Client: The target is a flavodoxin-like domain-containing protein from unclassified Spirochaetota, and the binder is a 65-residue minibinder.
Target sequence: MKNEKTRLLVIFEDEKENLEAIAKNIKTQVGSKALVKTRPASEVAIAEILAADVYAFGVENPSSHAWAEVKRLLAGMNLAGRKAGFFASRAGVVDKLKAALLPAELIVAEEDLVAEQAEGTGPWIQALIAAR
Starting design: QRRRRRLIEYIYYVKELQEYIIKFKKKKKGDGDDDDDDDSFISEEELEEIFYKMKYKIQIMIRLN

This is the structural model for those sequences.
């Protein structure tokens, strides 16, 4: 059955338990409002990236090799018009990844989610997936 | 030169998409109880559409030269 819901792809840095926990909470908080798929950064597939309408990137170390495939794929893509949000456990860590992903021309949300646990995830993700 | 680099990247993208489609179809055909939570994220029809759009982009890149 084809679905007209927003597709949200949550990509979190590999082996970061707090980021994985936030990603799982995003899926719970979204519920039936969007189709949600969560993936470690090293495991995300090109088809998933191309199918998604909205992205949430969870980062701890933007220079980690975990991001290599995402950086490669998005460097060659034009994803203009699709929204992206960034989450992290510390302020300031997302900027390098934002810069690395600039060629994809994503519309980056003004508010990053900075949480050590899943605090604030619900309102943040609801704003990210809201229709404009 | 950027167009040539982008063309090469798109050729690799098509190969990667084709491999994904093969795995996707095998998963649907051979295993009805795989509880990967993503069965509804991309339909087979949408996946085929994504694939053909990428191939079309390659054709346009070639013809613009």
């Amino acid at each position: 059955m084809k679905n007209e819901k927003t597709r949200l792809l949550v990509i979190f840095e590999d082996e970061k338990e707090n980021l994985e926990a936030i990603a799982k909470n995003i899926k719970t908080q979204v519920g039936s409002k969007a189709l949600v798929k969560t993936r470690p950064a090293s495991e995300v597939a090109i088809a998933e990236i191309l199918a998604a309408d909205v992205y949430a990137f969870g980062v701890e170390n933007p220079s980690s090799h975990a991001w290599a495939e995402v950086k490669r794929l998005l460097a060659g893509m034009n994803l203009a018009g699709r929204k992206a949000g960034f989450f992290a456990s510390r302020a300031g860590v997302v900027d390098k990844l934002k810069a690395a992903l600039l060629p994809a021309e994503l519309i980056v949300a003004e508010e990053d989610l900075v949480a050590e646990q899943a605090e604030g995830t619900g309102p943040w993700i609801q704003a990210l997936i809201a229709a404009r | 030169q950027r167009r040539r680099r982008r063309l090469i990247e798109y050729i690799y993208y098509v190969k990667e998409l084709q491999e994904y489609i093969i795995k996707f179809k095998k998963k649907k055909k051979g295993d009805g109880d795989d509880d990967d939570d993503d069965d509804s994220f991309i339909s087979e029809e949408e996946l085929e559409e994504i694939f053909y759009k990428m191939k079309y982009k390659i054709q346009i890149m070639i013809r613009l030269n």
How does the starting design sit on the target?

Consultant: These binding effects are computed, not measured, and so are the structures behind them. The modelled binder has three helices. On helix 1, Y13 packs on the target's I46, L73, G76 and M77, R6 and Y10 hydrogen-bond to the backbone of G76, and L17 and Y20 cover A45 to L50. On helix 2, F41 lies over the target's R7, L8, L35, V36 and K37, while D37 and D38 face its basic residues. On helix 3, E46 pairs with the target's R7, and I50 and M54 rest on L50.

Client: Take R6G/Y20T/I42M/E46F first. What happens to that mutant?

Consultant: It ranks far lower, so the working design stays as it is. There, R6 hydrogen-bonds to the target's G76, Y20 packs on A45 and A47, I42 packs on A47, E48 and A51, and E46 makes a salt bridge with R7. The mutant's pose is too uncertain to show what replaces them. One likely factor is that phenylalanine has no charge to offer R7, but four substitutions share the result.

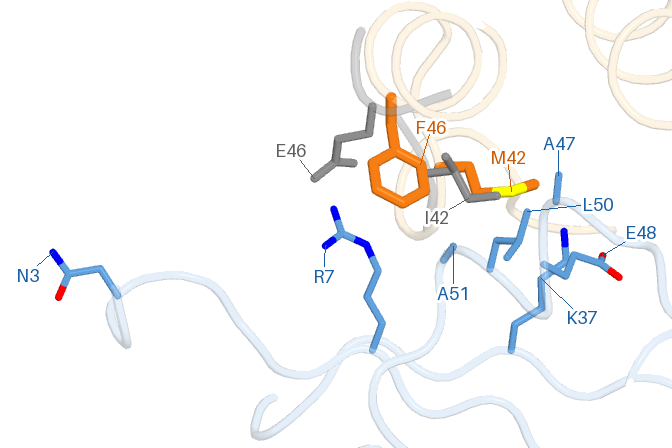
I42M and E46F near the target's R7, A47, E48, L50 and A51, with old side chains gray, new ones orange and target residues blue. In every panel, a dashed line is a polar contact in that particular model; the text goes by what most predictions agree on, which may be fewer bonds.

Client: Next is R2E/Y10D/K27R/F41M, on helices 1 and 2.

Consultant: This one is predicted to be harmful. Positions 2 and 27 have no steady contact before or after. D10 loses the tyrosine's hydrogen bond to the target's G76 and only grazes it. M41 keeps its backbone hydrogen bond to R7 but no longer packs on L8, L35 or V36. The thinner cover from methionine is a plausible cause, though D10 may contribute too. The working design is unchanged.

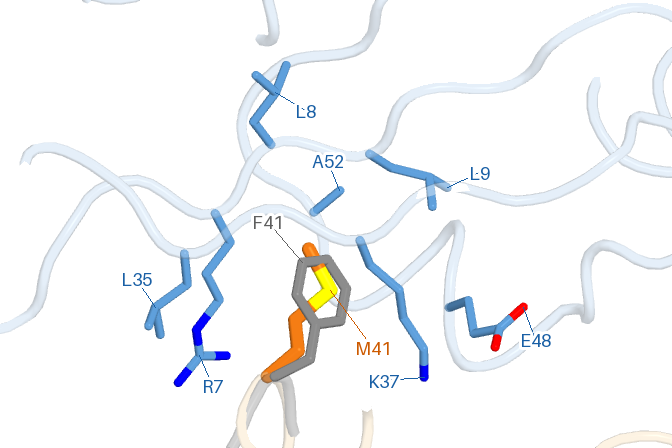
F41M beside the target's R7, L8, L9, L35 and K37.

Client: What about L17K/I50G, one substitution on helix 1 and one on helix 3?

Consultant: It underperforms the working design in silico by a wide margin and is dropped. L17 packs on the target's I46, A47 and L50, and I50 on L50 and A51. No dependable pose emerges for the mutant. Presumably this nonpolar patch suits neither a charged lysine nor a glycine with no side chain, but the pair can't be separated.

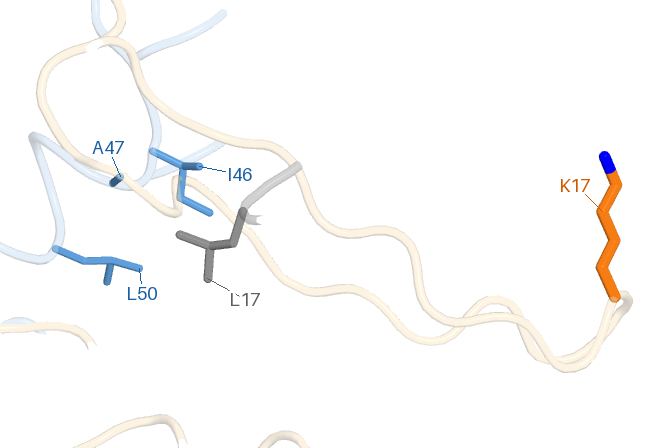
L17K, laid onto the earlier design's pose, by the target's I46, A47 and L50.

Client: Y10N/F41W puts a larger aromatic at 41. How does it do?

Consultant: Far lower in the ranking, and it isn't kept. In the working design F41 covers the target's R7, L8, L35, V36 and K37, and Y10 bonds to the backbone of G76. The mutant's own contacts can't be trusted. Tryptophan may be too bulky for the place phenylalanine fills, but the loss of Y10 could equally matter.

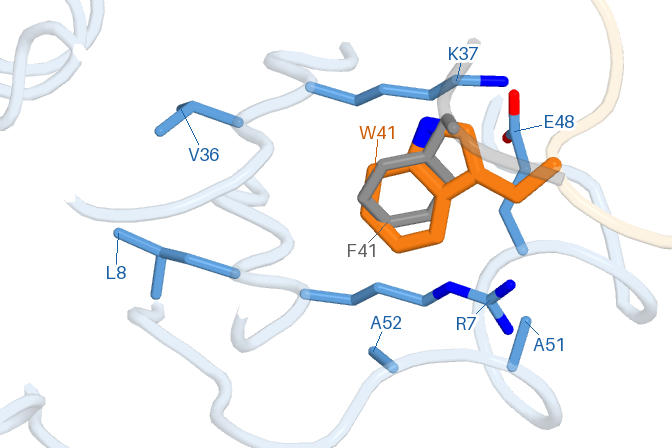
F41W near the target's R7, L8, V36, K37 and A51.

Client: And R6S/S40Y?

Consultant: The mutant ranks lower, and the working design stands. S6 has no steady contact, where R6 holds the backbone of the target's G76; serine is probably too short to replace it. Y40 goes from a light touch on L35 to a hydrogen bond from its own backbone to the target's N3. That gain doesn't rescue the pair.

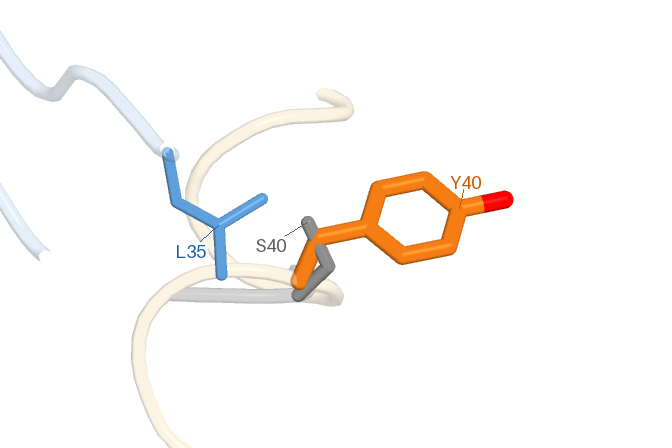
S40Y with the target's L35.

Client: Now G30A/I50W, the first at the end of helix 1 and the second on helix 3.

Consultant: It is predicted to be harmless, ranking about level, so nothing is carried forward. Position 30 has no steady contact either way. W50 keeps the isoleucine's packing on the target's L50 and A51 and adds A47, while L17 loses its hold on L50. Gains and losses perhaps cancel.

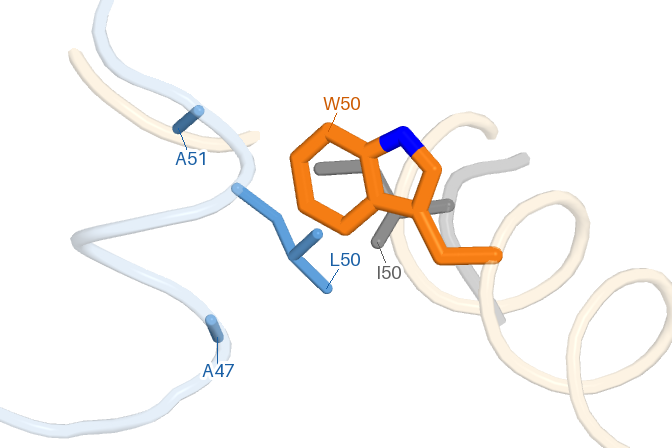
I50W against the target's A47, L50 and A51.

Client: How does F41M/I62R compare?

Consultant: It ranks lower and is set aside. Position 62 has no steady contact in either version. M41 keeps R7 and K37 and picks up A51, but loses the target's L8, L35 and V36, and I42 lets go of A47 and E48. The contacts point to position 41, where methionine covers less, although R62 isn't excluded.

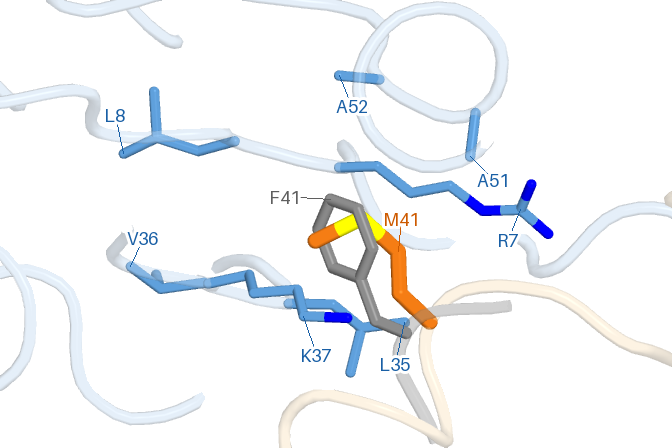
F41M by the target's R7, L8, L35, V36 and K37.

Client: Y20V/E46W changes helix 1 and helix 3. What is the prediction?

Consultant: Strongly harmful, so the working design remains. There, Y20 packs on the target's A45 and A47, and E46 makes a salt bridge with R7. The mutant has no reliable pose to compare. Tryptophan, being uncharged, can't replace the glutamate's salt bridge, which probably costs something; the smaller valine may add to the loss.

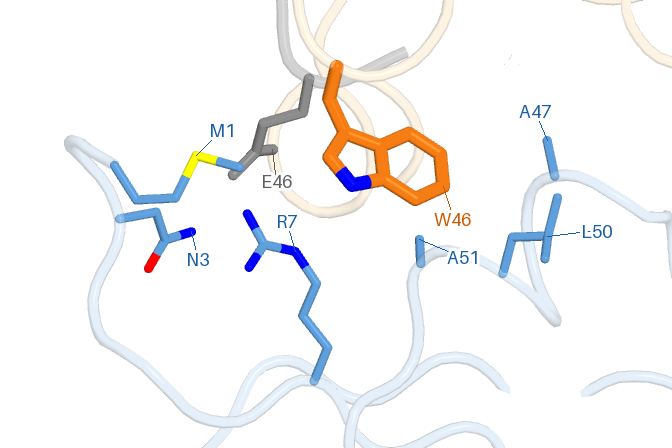
E46W near the target's M1, N3, R7, A47 and L50.

Client: What does D38Q/F41M do on helix 2?

Consultant: It falls far below the working design in silico. D38 forms salt bridges with the target's K37 and R39, and Q38 makes no steady contact. M41 retains R7 and K37 and gains L9, but loses L8, L35 and V36. Glutamine is neutral, so the lost charge pairing is a reasonable suspect alongside the change at 41. Neither substitution is kept.

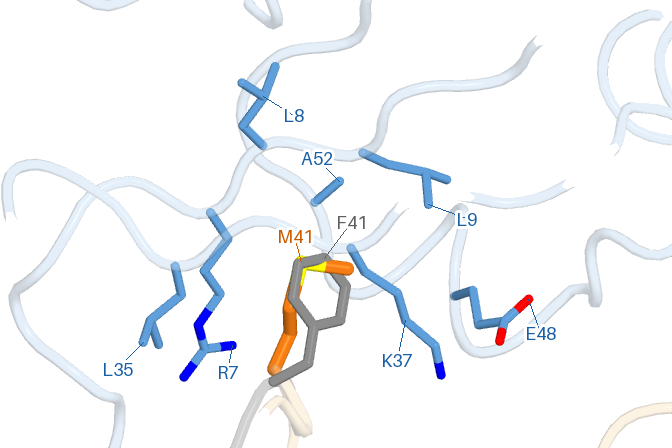
F41M with the target's R7, L8, L9, L35 and K37.

Client: Then E9N/I50W, with E9 on helix 1 barely reaching the target's G76.

Consultant: It outperforms the working design in silico, and both substitutions are carried forward. W50 packs on the target's A47, L50 and A51, one residue more than isoleucine. N9 makes no steady contact. The same tryptophan ranks only level beside G30A, and the contacts don't show why this pairing does better.

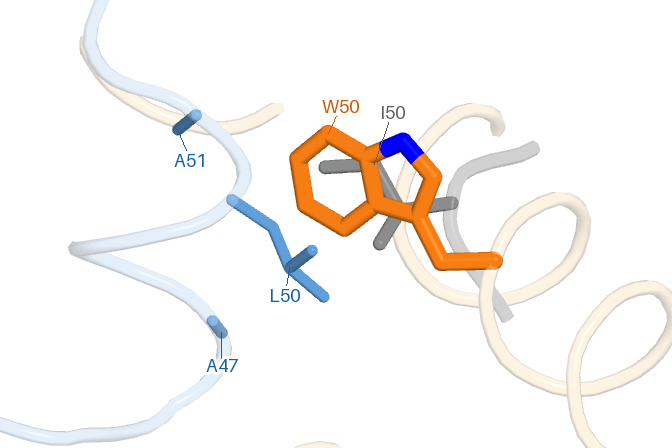
I50W on the target's A47, L50 and A51.

Client: With N9 and W50 in place, what about G30A/S43T?

Consultant: About level, so it is predicted to be harmless and isn't adopted. A30 still touches nothing steadily. T43, in the loop before helix 3, packs on the target's K2, where serine has no steady contact. Threonine's extra methyl group probably adds too little to matter.

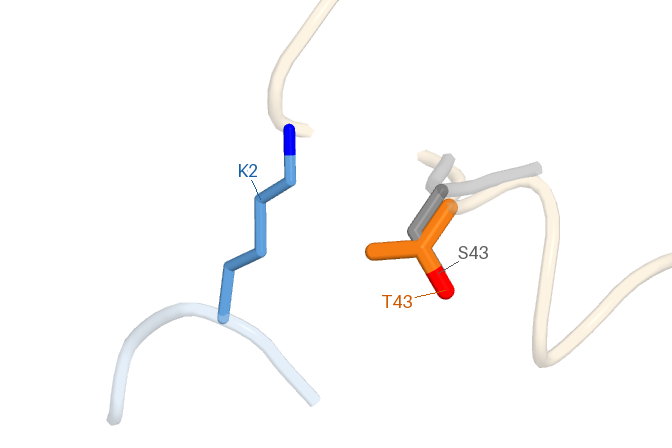
S43T beside the target's K2.

Client: Y10W/Y13I/D37L/E46F replaces four side chains at once. Where does it land?

Consultant: Far lower, and the working design stays. W10 gains a hydrogen bond to the backbone of the target's G76, but I13 loses its packing on M77 and the tyrosine's bonds to the backbone of L73 and G76. F46 packs on L50 and A51 instead of pairing with R7. Position 37 has no steady contact before or after. Swapping polar groups for greasy ones likely hurts, but no single substitution can be blamed.

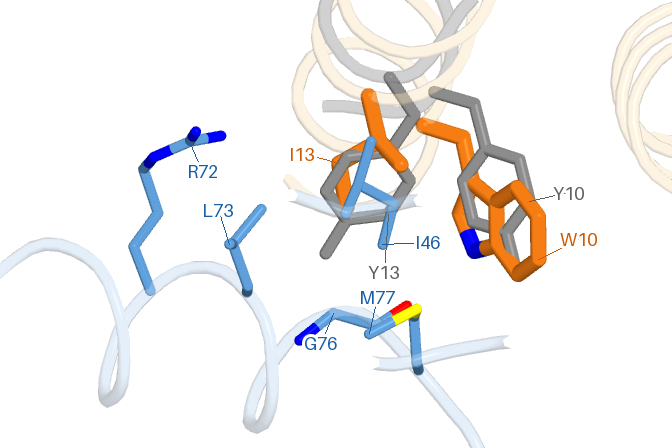
Y10W and Y13I near the target's I46, R72, L73, G76 and M77.

Client: What of Y12Q/F41M?

Consultant: This mutant ranks lower and goes no further. Q12 brushes the target's R72 just as Y12 does. F41 now reaches from R7 and L8 across to A51 and A52, with backbone hydrogen bonds to N3 and R7; M41 loses those bonds and the packing on L8, L9 and A52. The poorer cover at 41 is the likelier cause, not a proven one.

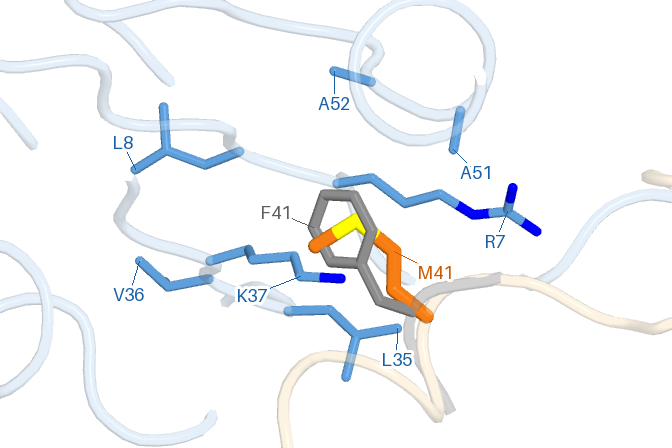
F41M among the target's R7, L8, L35, V36, K37, A51 and A52.

Client: S40G/F41L alters two neighbors on helix 2. And its ranking?

Consultant: It is predicted to be very harmful, and the working design holds. G40 loses its backbone hydrogen bond to the target's N3. L41 keeps the one to R7 and packs on R7, L35 and K37, but drops L8, L9, V36, A51 and A52. Leucine is smaller than phenylalanine and seems to leave more of this surface uncovered, though G40 may share the blame.

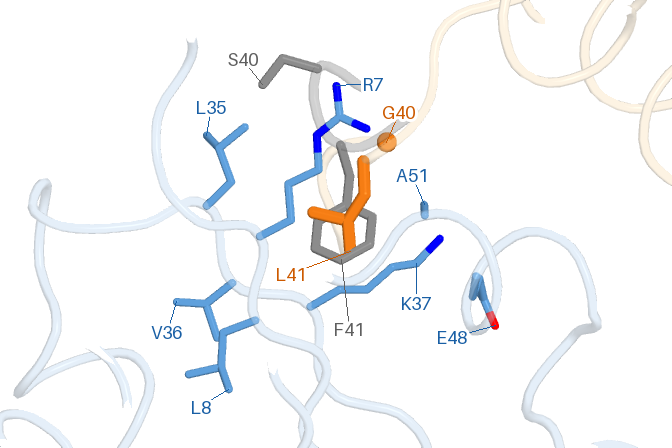
S40G and F41L by the target's R7, L8, L35, V36, K37 and A51.

Client: How about Y10Q/E16F, both on helix 1?

Consultant: It ranks far lower and is rejected. Q10 grazes the target's G76 much as Y10 does. E16 makes a salt bridge with R72, though it also sits near the like-charged E69; F16 packs on L73 instead. Losing the negative charge opposite R72 is the probable problem, with Q10 not ruled out.

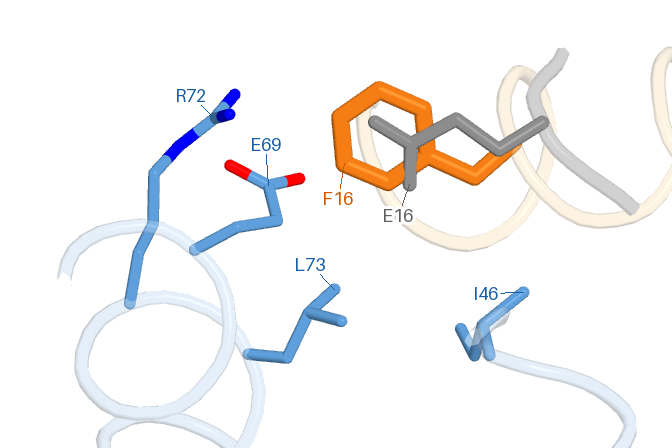
E16F near the target's I46, E69, R72 and L73.

Client: Y12Q/Y13K/V14A/L64S changes three neighbors on helix 1 and one residue near the end of helix 3. What is predicted?

Consultant: It ranks higher, and all four substitutions join the working design. K13 gives up I46 and G76 but still packs on the target's L73 and M77, and hydrogen-bonds to the backbone of R72 and A75. Q12 keeps its light touch on R72; positions 14 and 64 have no steady contact. Lysine's long chain with a charged end may suit this mixed surface, but the four substitutions aren't separated.

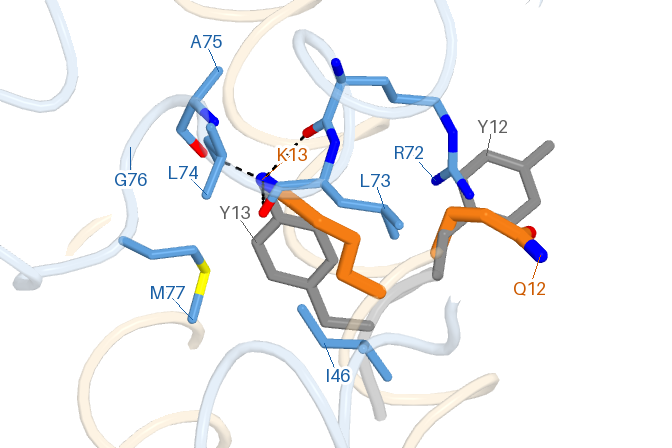
Y12Q and Y13K by the target's I46, R72, L73, A75, G76 and M77.

Client: On that design, what does S40P/F41M do?

Consultant: It is about level, hence predicted to be harmless, and isn't carried forward. P40 loses the backbone hydrogen bond to the target's N3 and most of its packing on L35. M41 keeps R7, K37 and A51 but loses L8, L9, L35, V36 and A52. K13 gains I46, and I42 gains A51. Those shifts might compensate, but the contacts don't settle it.

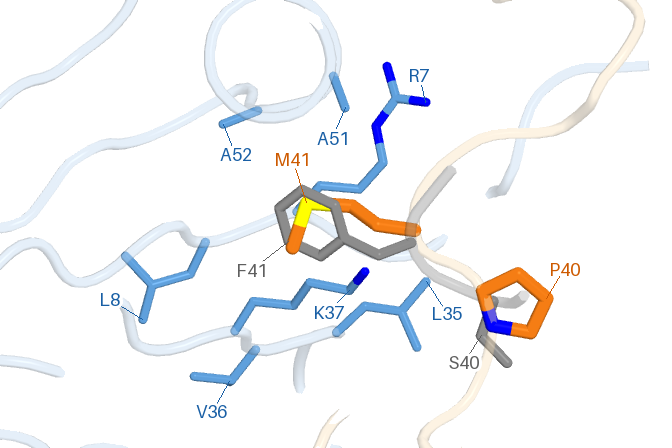
S40P and F41M near the target's R7, L8, L35, V36, K37, A51 and A52.

Client: And E45K/M54F on helix 3?

Consultant: The mutant underperforms the working design in silico, so neither substitution is kept. K45 loses a faint touch on the target's M1. F54 packs on I46 rather than M77, while Y10 loses M77 and L17 loses L50. The contacts rearrange without showing which substitution is responsible.

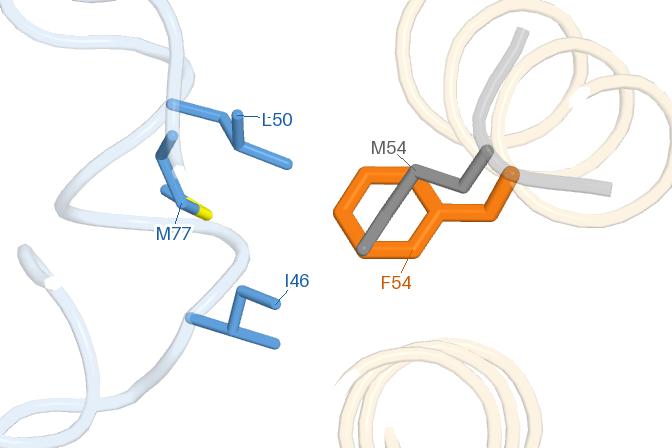
M54F with the target's I46, L50 and M77.

Client: Which design ends as the best, and what does this target want from a binder?

Consultant: The best is the start plus E9N/Y12Q/Y13K/V14A/I50W/L64S, which ranks far above the start in silico.
Final design: QRRRRRLINYIQKAKELQEYIIKFKKKKKGDGDDDDDDDSFISEEELEEWFYKMKYKIQIMIRSN

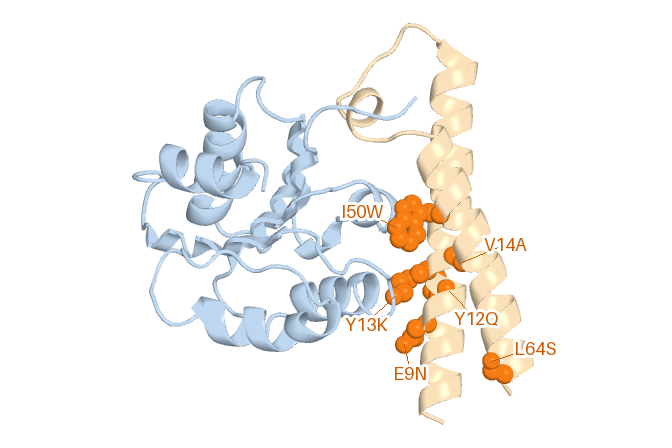
The whole final complex, target pale blue and binder pale orange, with the side chains that differ from the start as orange spheres.

The predictions favor a nonpolar core ringed by matched charges. At 41, they favor keeping phenylalanine: methionine, leucine and tryptophan never rank higher, although methionine comes out level beside S40P, and every test has a partner. At 17, a greasy residue suits the target's A47 and L50. At 50, tryptophan is favored with E9N and level with G30A, while glycine appears in a far weaker pair. Y20 and M54 are also best left alone, on less certain evidence.

For charge, the predictions favor acids at 16, 38 and 46, facing the target's R72, K37 and R7. Every mutant that neutralizes one of them ranks far lower, always with other changes present. At 13, lysine is favored as part of a group, reaching the backbone of R72 and A75 while packing on L73 and M77; isoleucine sits in a losing group. R6 and Y10 are worth keeping too, since no mutant replacing either ranks higher.

So avoid trading the acids for greasy side chains, placing a charge at 17, or shrinking the residues that cover the core. Positions without steady contact, such as 30, look tolerant, but E9N/I50W is a reminder that contacts alone don't explain every ranking.